Client: On the target, a cupin type-2 domain-containing protein from Paenibacillus, the nanobody covers a proline-rich loop (P12 to P19), nearby strands that include F20, K22 and Q27, and a second loop, L44 to H47. What is that surface like? Here are the starting sequences, with residues counted one by one along each chain, not by an antibody scheme.
Target: MDIQHFSAGPHPHPYPNSPFTKKILFQEPGRVVFVLTFDPGQQLPVHKHPGACLYATLLEGAGTVYADGQGVEIAHGQAIRVSGEEEFSYRSREHSKSVLYVTLIQS
Starting nanobody: EVQLVESGGGLVQAGESLRLSCAASGSLSNILMVGWYRQPPGKQREGVAAIDIGERTYYAESVKGRFAISKANAKNTVYLQMNSLRPEDTAVYYCKVDEDWRDYWGQGTQVTVSS

Predicted starting complex, target first:
Amino acid sequence: MDIQHFSAGPHPHPYPNSPFTKKILFQEPGRVVFVLTFDPGQQLPVHKHPGACLYATLLEGAGTVYADGQGVEIAHGQAIRVSGEEEFSYRSREHSKSVLYVTLIQS
Amino acid sequence: EVQLVESGGGLVQAGESLRLSCAASGSLSNILMVGWYRQPPGKQREGVAAIDIGERTYYAESVKGRFAISKANAKNTVYLQMNSLRPEDTAVYYCKVDEDWRDYWGQGTQVTVSS
């Protein structure tokens, strides 16, 4: 059993308006678990994960998940599954930071 | 195995320019972010500039207007143009690649700016 801890508090930003921070918790062949932290209004730009599937849970805050351009508001405790064939992006709400717990798994 | 190779460092006089390169060998998935970091003598590593997968650029306040980051996707290479160099820019410069499955750090290239 391996336990990883992370802080949801302020992360040192090396430059103004950095888009988000990423911390890898577990890294294995064909799967990675990581946390994305967003300041209010920050976003993860659009991209795909061909041959993989993305599972995410919002641990803190609120924001909009986009899959193939369709936006859905999510809040704390909600989970999402995004196919690797879908364009994925996320935007934290203007007045909320976000902590997004993500698992990426190869199919 | 992926390796990052920084190049372009060296010794220059204040006011001169240098161009750093970070080239990846091997196959990478989505590159979410490429950043340049530096570690001045006796100080902590600090961020300098970054470019994300959407090609937005980010700069530390101390280098804004003097440094420019750019990406050549066909060459799998990221550049840092450093203009109007100052002695306080003296540091080992590292590139970091954040991709889907893991993060990679380069070994560093020394930049020394004499007065």

Consultant: It is largely greasy and aromatic, with prolines, Y15, F20 and L104, plus positive charge at K22 and R31. In the starting pose, the nanobody's CDR2 lies over the two loops, CDR1 sits near H47, and CDR3 reaches the strands. These poses and binding effects are all computed, not measured, and may be wrong.

Client: Consider I53E and Y59F in CDR2 with R102L in CDR3. I53 lies against the target's P45 and H47, Y59 only grazes Y15 and P16, and R102 rests on Q27. What happens?

Consultant: The variant ranks far lower, so the parent sequence stays. The model finds no settled placement for any of the three new side chains. I53E may matter, since it puts a negative charge where a greasy side chain met a proline, but the mutations are not separated.

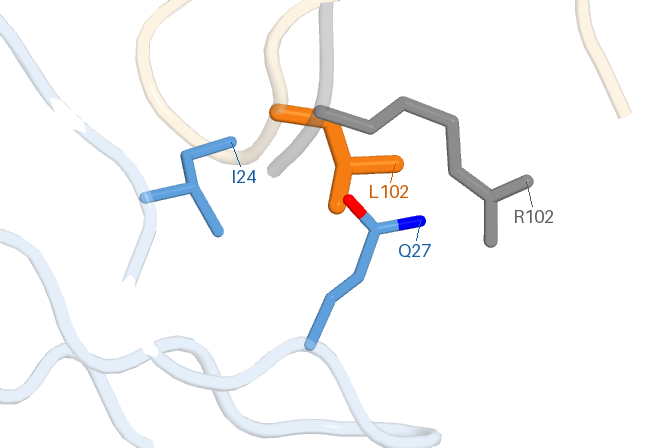
Close-up of R102L, with the old side chain gray, the new one orange, and the target's I24 and Q27 blue. The close-ups each come from a single predicted structure, whose polar contacts are dashed; the text goes by what most predictions agree on, which may be fewer bonds.

Client: And L32F alone? L32 is in CDR1, against the target's H47.

Consultant: This one is predicted to be harmless: it ranks about level, and the parent sequence is kept. F32 still meets H47 and adds L44, as a larger, aromatic side chain plausibly could. Elsewhere, R56 loses its contact with Q43 and W101 its backbone hydrogen bond to Q27, which may offset the gain.

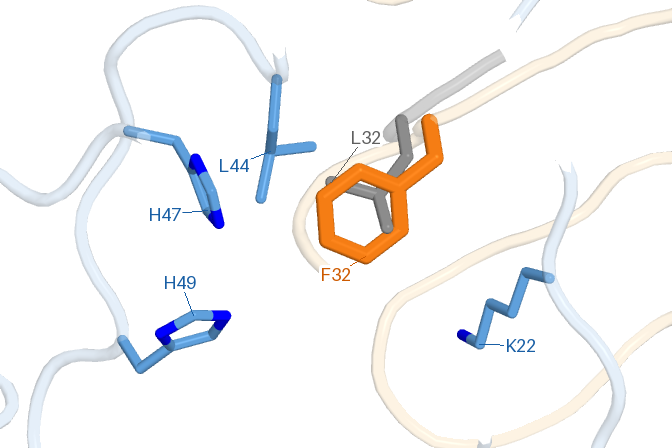
Close-up of L32F beside the target's K22, L44, H47 and H49.

Client: Next, G54S with R56Y, both in CDR2. G54 just brushes the target's P45, while R56 lies along Q43.

Consultant: Together they rank lower, and the parent sequence stands. S54 still only brushes P45, and Y56 finds no lasting partner. D52 now reaches P45 and D100 hydrogen-bonds to H47, but N30 loses its hydrogen bond to the backbone of K48, I53 loses H47, and Y58 loses Y15. The losses seem to outweigh the gains, though neither mutation can be blamed alone.

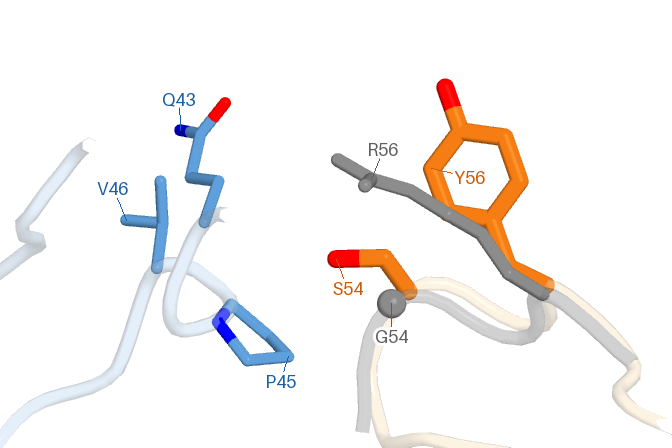
Close-up of G54S and R56Y, with the target's Q43, P45 and V46.

Client: What about N30K, I53P and Y59L? N30, in CDR1, touches the target's H47 and hydrogen-bonds to the backbone of K48. I53 covers P45 and H47, and Y59 grazes Y15 and P16.

Consultant: The variant is predicted to be harmful, so nothing carries forward. K30 merely skims P50, P53 keeps P45 but not H47, and L59 grazes P16 alone. R56 also lets go of Q43. A likely factor is the lost polar link at position 30, along with the smaller greasy contact at 53.

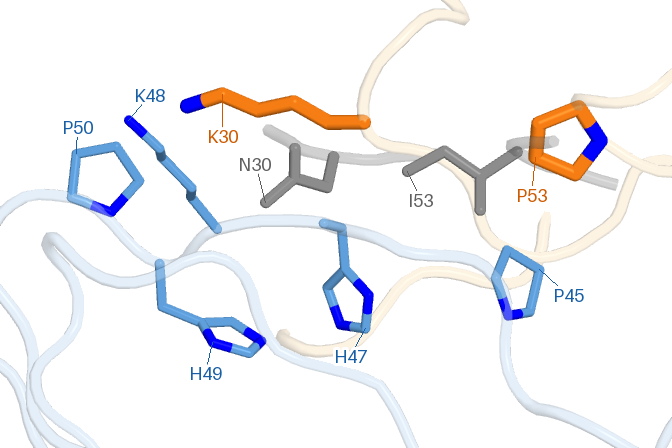
Close-up of N30K and I53P near the target's P45, H47, K48, H49 and P50.

Client: Now L32F again, with G54D and W101F. L32 meets the target's H47 and G54 skims P45. W101, in CDR3, has a backbone hydrogen bond to Q27 and a side chain against G30, R31, V32, A52, L104, I105 and Q106.

Consultant: It ranks lower, and the parent sequence is unchanged. None of the new residues is placed with confidence. Since L32F alone looks neutral, suspicion falls on the other two. Phenylalanine is smaller than tryptophan and may fill that broad contact less well, but G54D is not ruled out.

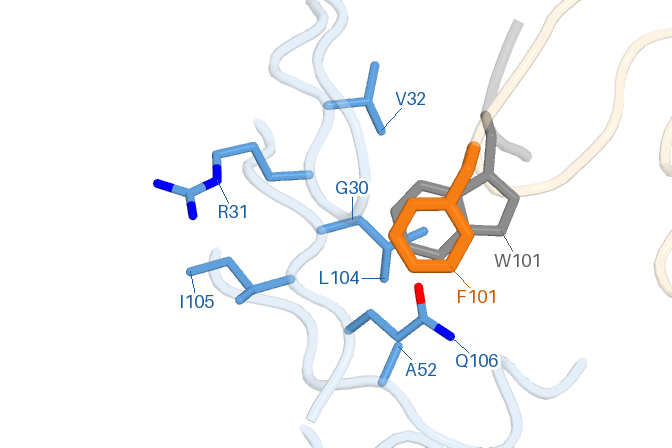
Close-up of W101F against the target's G30, R31, V32, A52, L104, I105 and Q106.

Client: Try L32F with D52F in CDR2 and D103N in CDR3. L32 touches the target's H47, D52 grazes P19 and P45, and D103 grazes K22 and I24.

Consultant: This variant ranks higher and becomes the parent sequence, carrying all three mutations. F32 now meets F20, K22 and L44, while F52 rests on Y15, S18 and P19. N103 still makes only slight contact, with I24 and Q27. I53 gains F20, and W36 gains a backbone hydrogen bond to Y15. M33 loses P19, R56 loses Q43, and D100 no longer rests on H49. An aromatic ring at 52 suits the tyrosine and proline there, which may explain much of the gain, but no variant isolates it.

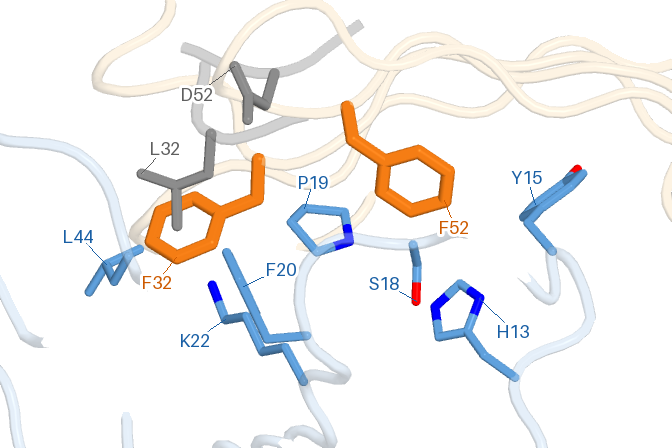
Close-up of L32F and D52F, with the target's H13, Y15, S18, P19, F20, K22 and L44.

Client: From that parent, N30Q, T57I and Y58L. N30 touches the target's H47 and hydrogen-bonds to the K48 backbone. In CDR2, T57 has no steady contact and Y58 lies on Y15 and N17.

Consultant: The three together are predicted to be harmful, and the parent sequence stays. Q30 only skims H47 and K48, and I57 still touches nothing steadily. L58 keeps Y15 and N17 and even adds S18, so contacts at 58 don't explain the drop. Losing the hydrogen bond at 30 might, as might F32 leaving F20 and F52 leaving S18.

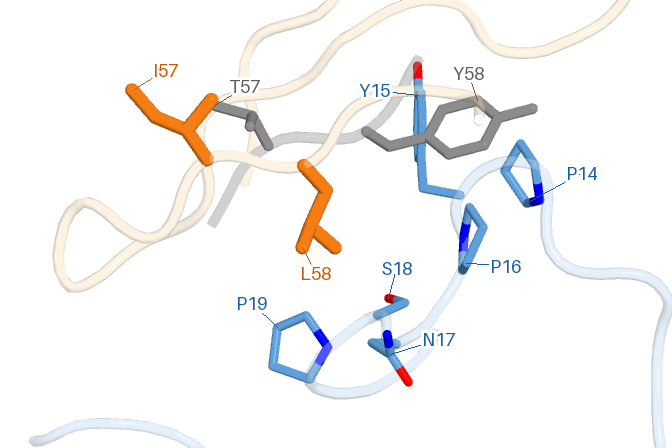
Close-up of T57I and Y58L by the target's P14, Y15, P16, N17, S18 and P19.

Client: How about G54D and R56H? G54 barely meets the target's P45, and R56 now has no steady contact.

Consultant: The pair ranks far higher, and both mutations join the parent sequence. D54 settles against P45, while H56 still has no steady partner. The whole pose shifts: F32 reaches Y15 and P45, and Y37, in the framework, reaches H13. In exchange, N30 gives up H47 and K48, and F32 gives up K22. The fuller contact with the loops may help, but these contacts don't fully account for so large a gain, and the pair is not separated.

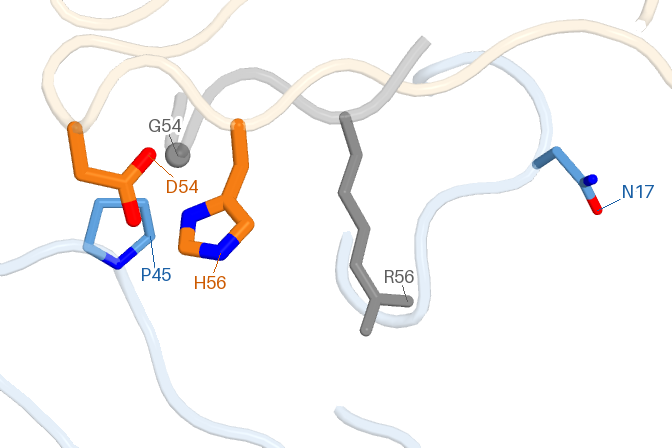
Close-up of G54D and R56H, with the target's N17 and P45.

Client: Then a single mutation, D98N. D98 sits in CDR3 and hydrogen-bonds to the target's Y15.

Consultant: It ranks lower, so D98 is retained. N98 only grazes K22 and I24, and the pose moves. N30 regains H47 and its hydrogen bond to the K48 backbone, and F32 gains T21 but loses Y15, P45 and H47. Asparagine is similar in size but uncharged, so the negative charge, close to a lysine, probably matters.

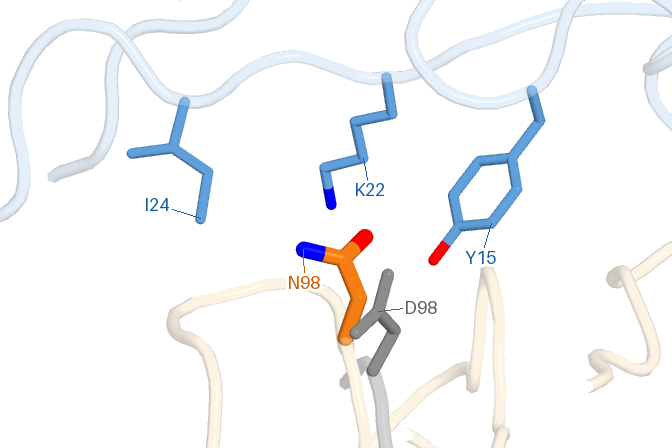
Close-up of D98N near the target's Y15, K22 and I24.

Client: What of A50H, F52V and R102Y? A50, in CDR2, rests on the target's P16. F52 covers Y15, F20 and P45, and R102 skims Q27.

Consultant: The variant ranks far lower, and none of it is kept. H50 moves to S18 and P19, V52 holds only P45, and Y102 gains firmer contact with Q27. As the pose shifts, M33 gains P19, while Y37 and R45 gain Y15, but F32 and M33 lose Y15 and Y37 loses H13. Valine is smaller and has no ring, which fits the shrunken contact at 52, though A50H may also contribute.

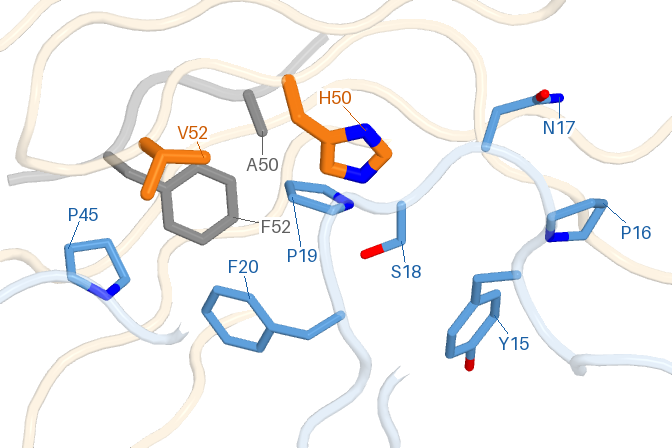
Close-up of A50H and F52V among the target's Y15, P16, N17, S18, P19, F20 and P45.

Client: Next, D54E with D100M. D54 lies on the target's P45, and D100, in CDR3, on H49 and L104.

Consultant: They are predicted to be strongly harmful, and the parent sequence holds. M100 keeps both of its contacts, so those don't explain the fall. E54 slips from P45 to a light touch on V46, and the pose changes: F32 loses Y15 and P45, and M33 loses Y15, while Y37 gains Y15 and F52 gains P19. The longer acid at 54 may fit less well, but D100M is not cleared.

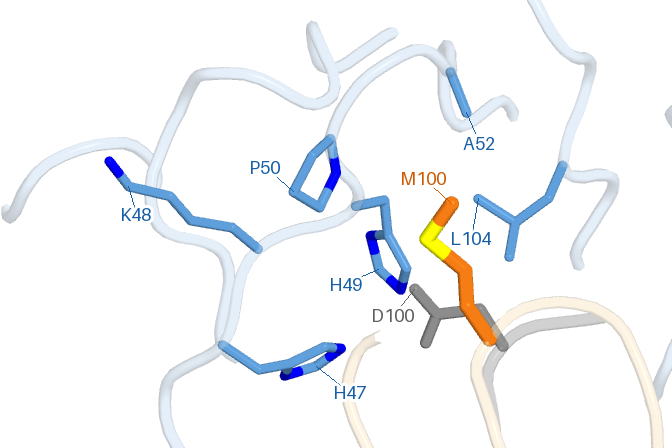
Close-up of D100M, with the target's H47, K48, H49, P50, A52 and L104.

Client: And I53L with D54P? I53 touches the target's H47, and D54 touches P45.

Consultant: That variant ranks far lower, leaving the parent sequence in place. L53 trades H47 for P45, and P54 only skims P45. N30 regains its hydrogen bond to the K48 backbone, W36 forms a backbone one to Y15, and Y37 gains P14. Yet F32 loses Y15 and P45, and M33 loses Y15. The weakened CDR1 contact is a plausible cause, with the two mutations unseparated.

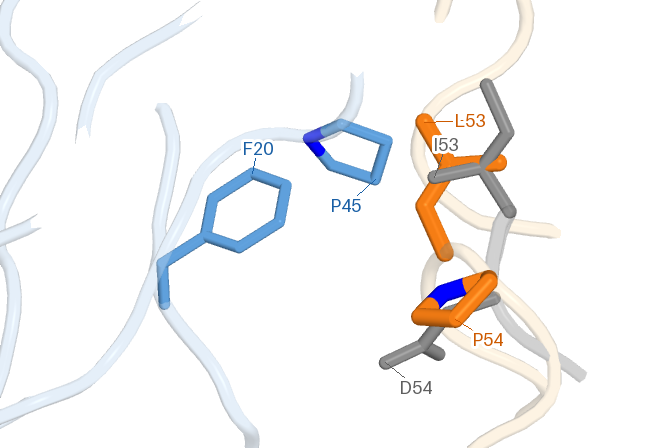
Close-up of I53L and D54P near the target's F20 and P45, with the old binder laid onto the new pose.

Client: What does D100G do alone? D100 rests on the target's H49 and L104.

Consultant: It ranks higher, and G100 enters the parent sequence. The glycine only grazes K22, V32, F34 and L104, and F32 loses F20. However, D98 now forms a salt bridge with K22 while keeping its hydrogen bond to Y15. That pairing of opposite charges is the likeliest benefit.

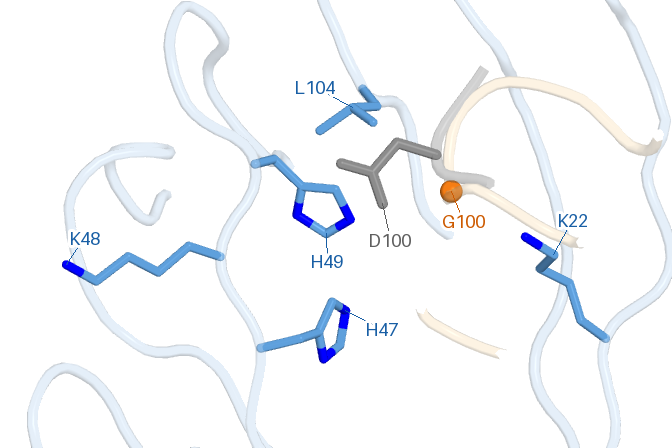
Close-up of D100G beside the target's K22, H47, K48, H49 and L104.

Client: Consider F52R, Y58Q and R102E. F52 covers the target's Y15, F20 and P45, Y58 covers N17, S18 and P19, and R102 grazes Q27.

Consultant: The result ranks far lower and is not carried forward. The model can't place the new side chains reliably. Two aromatic rings give way to polar groups, one of them charged, which suits this greasy loop poorly, though the share of each mutation is unknown.

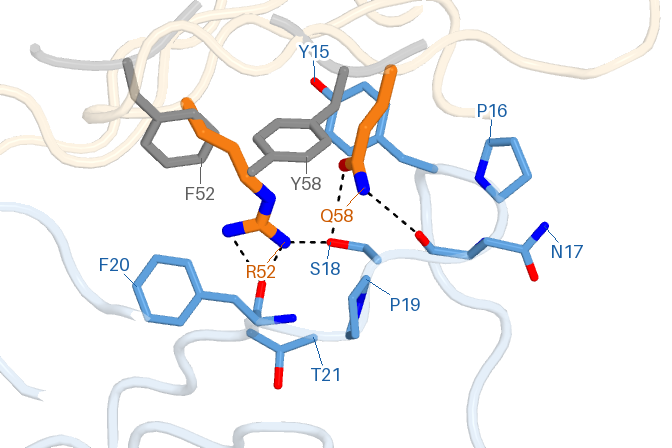
Close-up of F52R and Y58Q, with the target's Y15, P16, N17, S18, P19, F20 and T21.

Client: Would F52H with D54L fare differently? F52 still covers the target's Y15, F20 and P45, and D54 still rests on P45.

Consultant: No, it is predicted to be strongly harmful, and the parent sequence remains. Neither new residue has a dependable position. Histidine keeps a ring but is smaller and more polar than phenylalanine, which may weaken the greasy contact. D54L could equally be responsible.

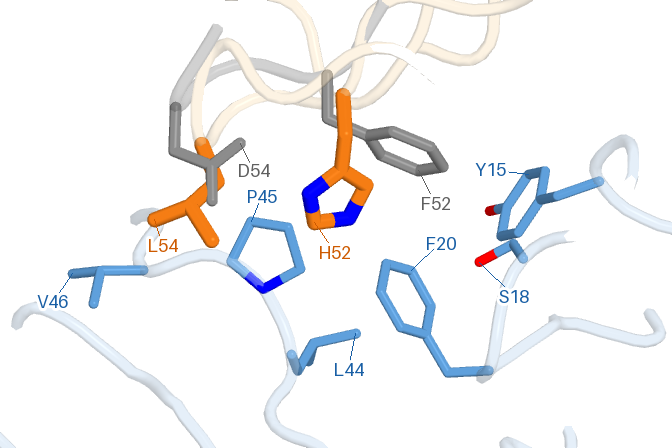
Close-up of F52H and D54L near the target's Y15, S18, F20, L44, P45 and V46, with the variant laid onto the earlier design's pose.

Client: Now D54L, G100W and W101A. D54 touches the target's P45, and G100 skims K22, V32, F34 and L104. W101 keeps its backbone hydrogen bond to Q27 and its wide contact from G30 to V32, and with A52 and L104 to Q106.

Consultant: It ranks far lower, so the parent sequence stands. Again, no trustworthy placement emerges. Alanine removes nearly all of the large side chain at 101, a likely reason, while G100W adds bulk where glycine is favored.

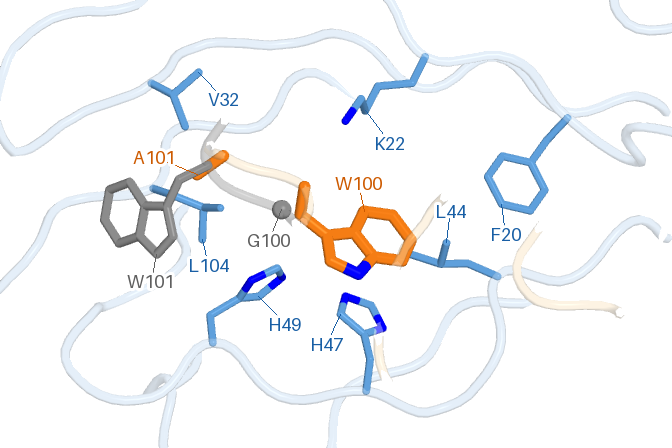
Close-up of G100W and W101A, with the target's F20, K22, V32, L44, H47, H49 and L104.

Client: Which sequence is the overall best?

Consultant: The parent sequence as it now stands, with L32F, D52F, G54D, R56H, D100G and D103N. It ranks far higher than the start, and its predicted interface is confident.
Best design: EVQLVESGGGLVQAGESLRLSCAASGSLSNIFMVGWYRQPPGKQREGVAAIFIDEHTYYAESVKGRFAISKANAKNTVYLQMNSLRPEDTAVYYCKVDEGWRNYWGQGTQVTVSS

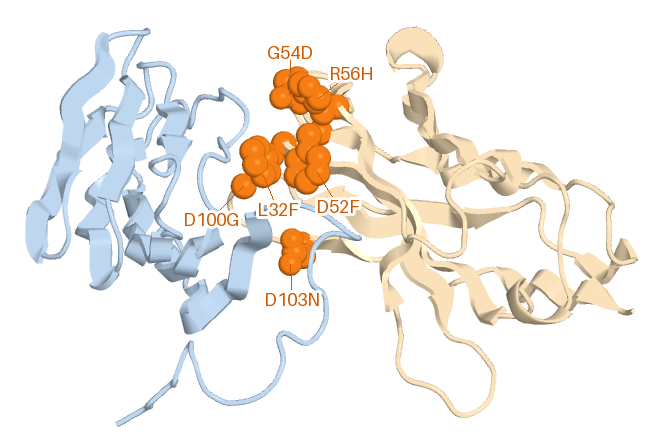
The whole final complex, with the target pale blue, the binder pale orange, and the side chains that differ from the start shown as orange spheres.

Client: So what does this target want from a binder?

Consultant: The predictions favor a large aromatic side chain at 52, over the target's Y15, F20 and P45; valine, arginine and histidine there all appear in variants that rank far lower. They also favor tryptophan at 101, across the strands, since both variants that replace it rank lower. Those losses came with other mutations, so some doubt remains.

The clearest lessons come from single mutations. Position 98 wants a negative charge, near K22 and Y15, and position 100 does better with glycine than with aspartate. Phenylalanine at 32 is neutral alone but touches both loops in the best design.

With less certainty, the predictions favor keeping I53, D54 and Y58, because every replacement tried in the later parents ranks lower, always in company. What to avoid is shrinking the aromatic contacts, placing charge at 52 or 53 against the greasy loops, and adding bulk at 100.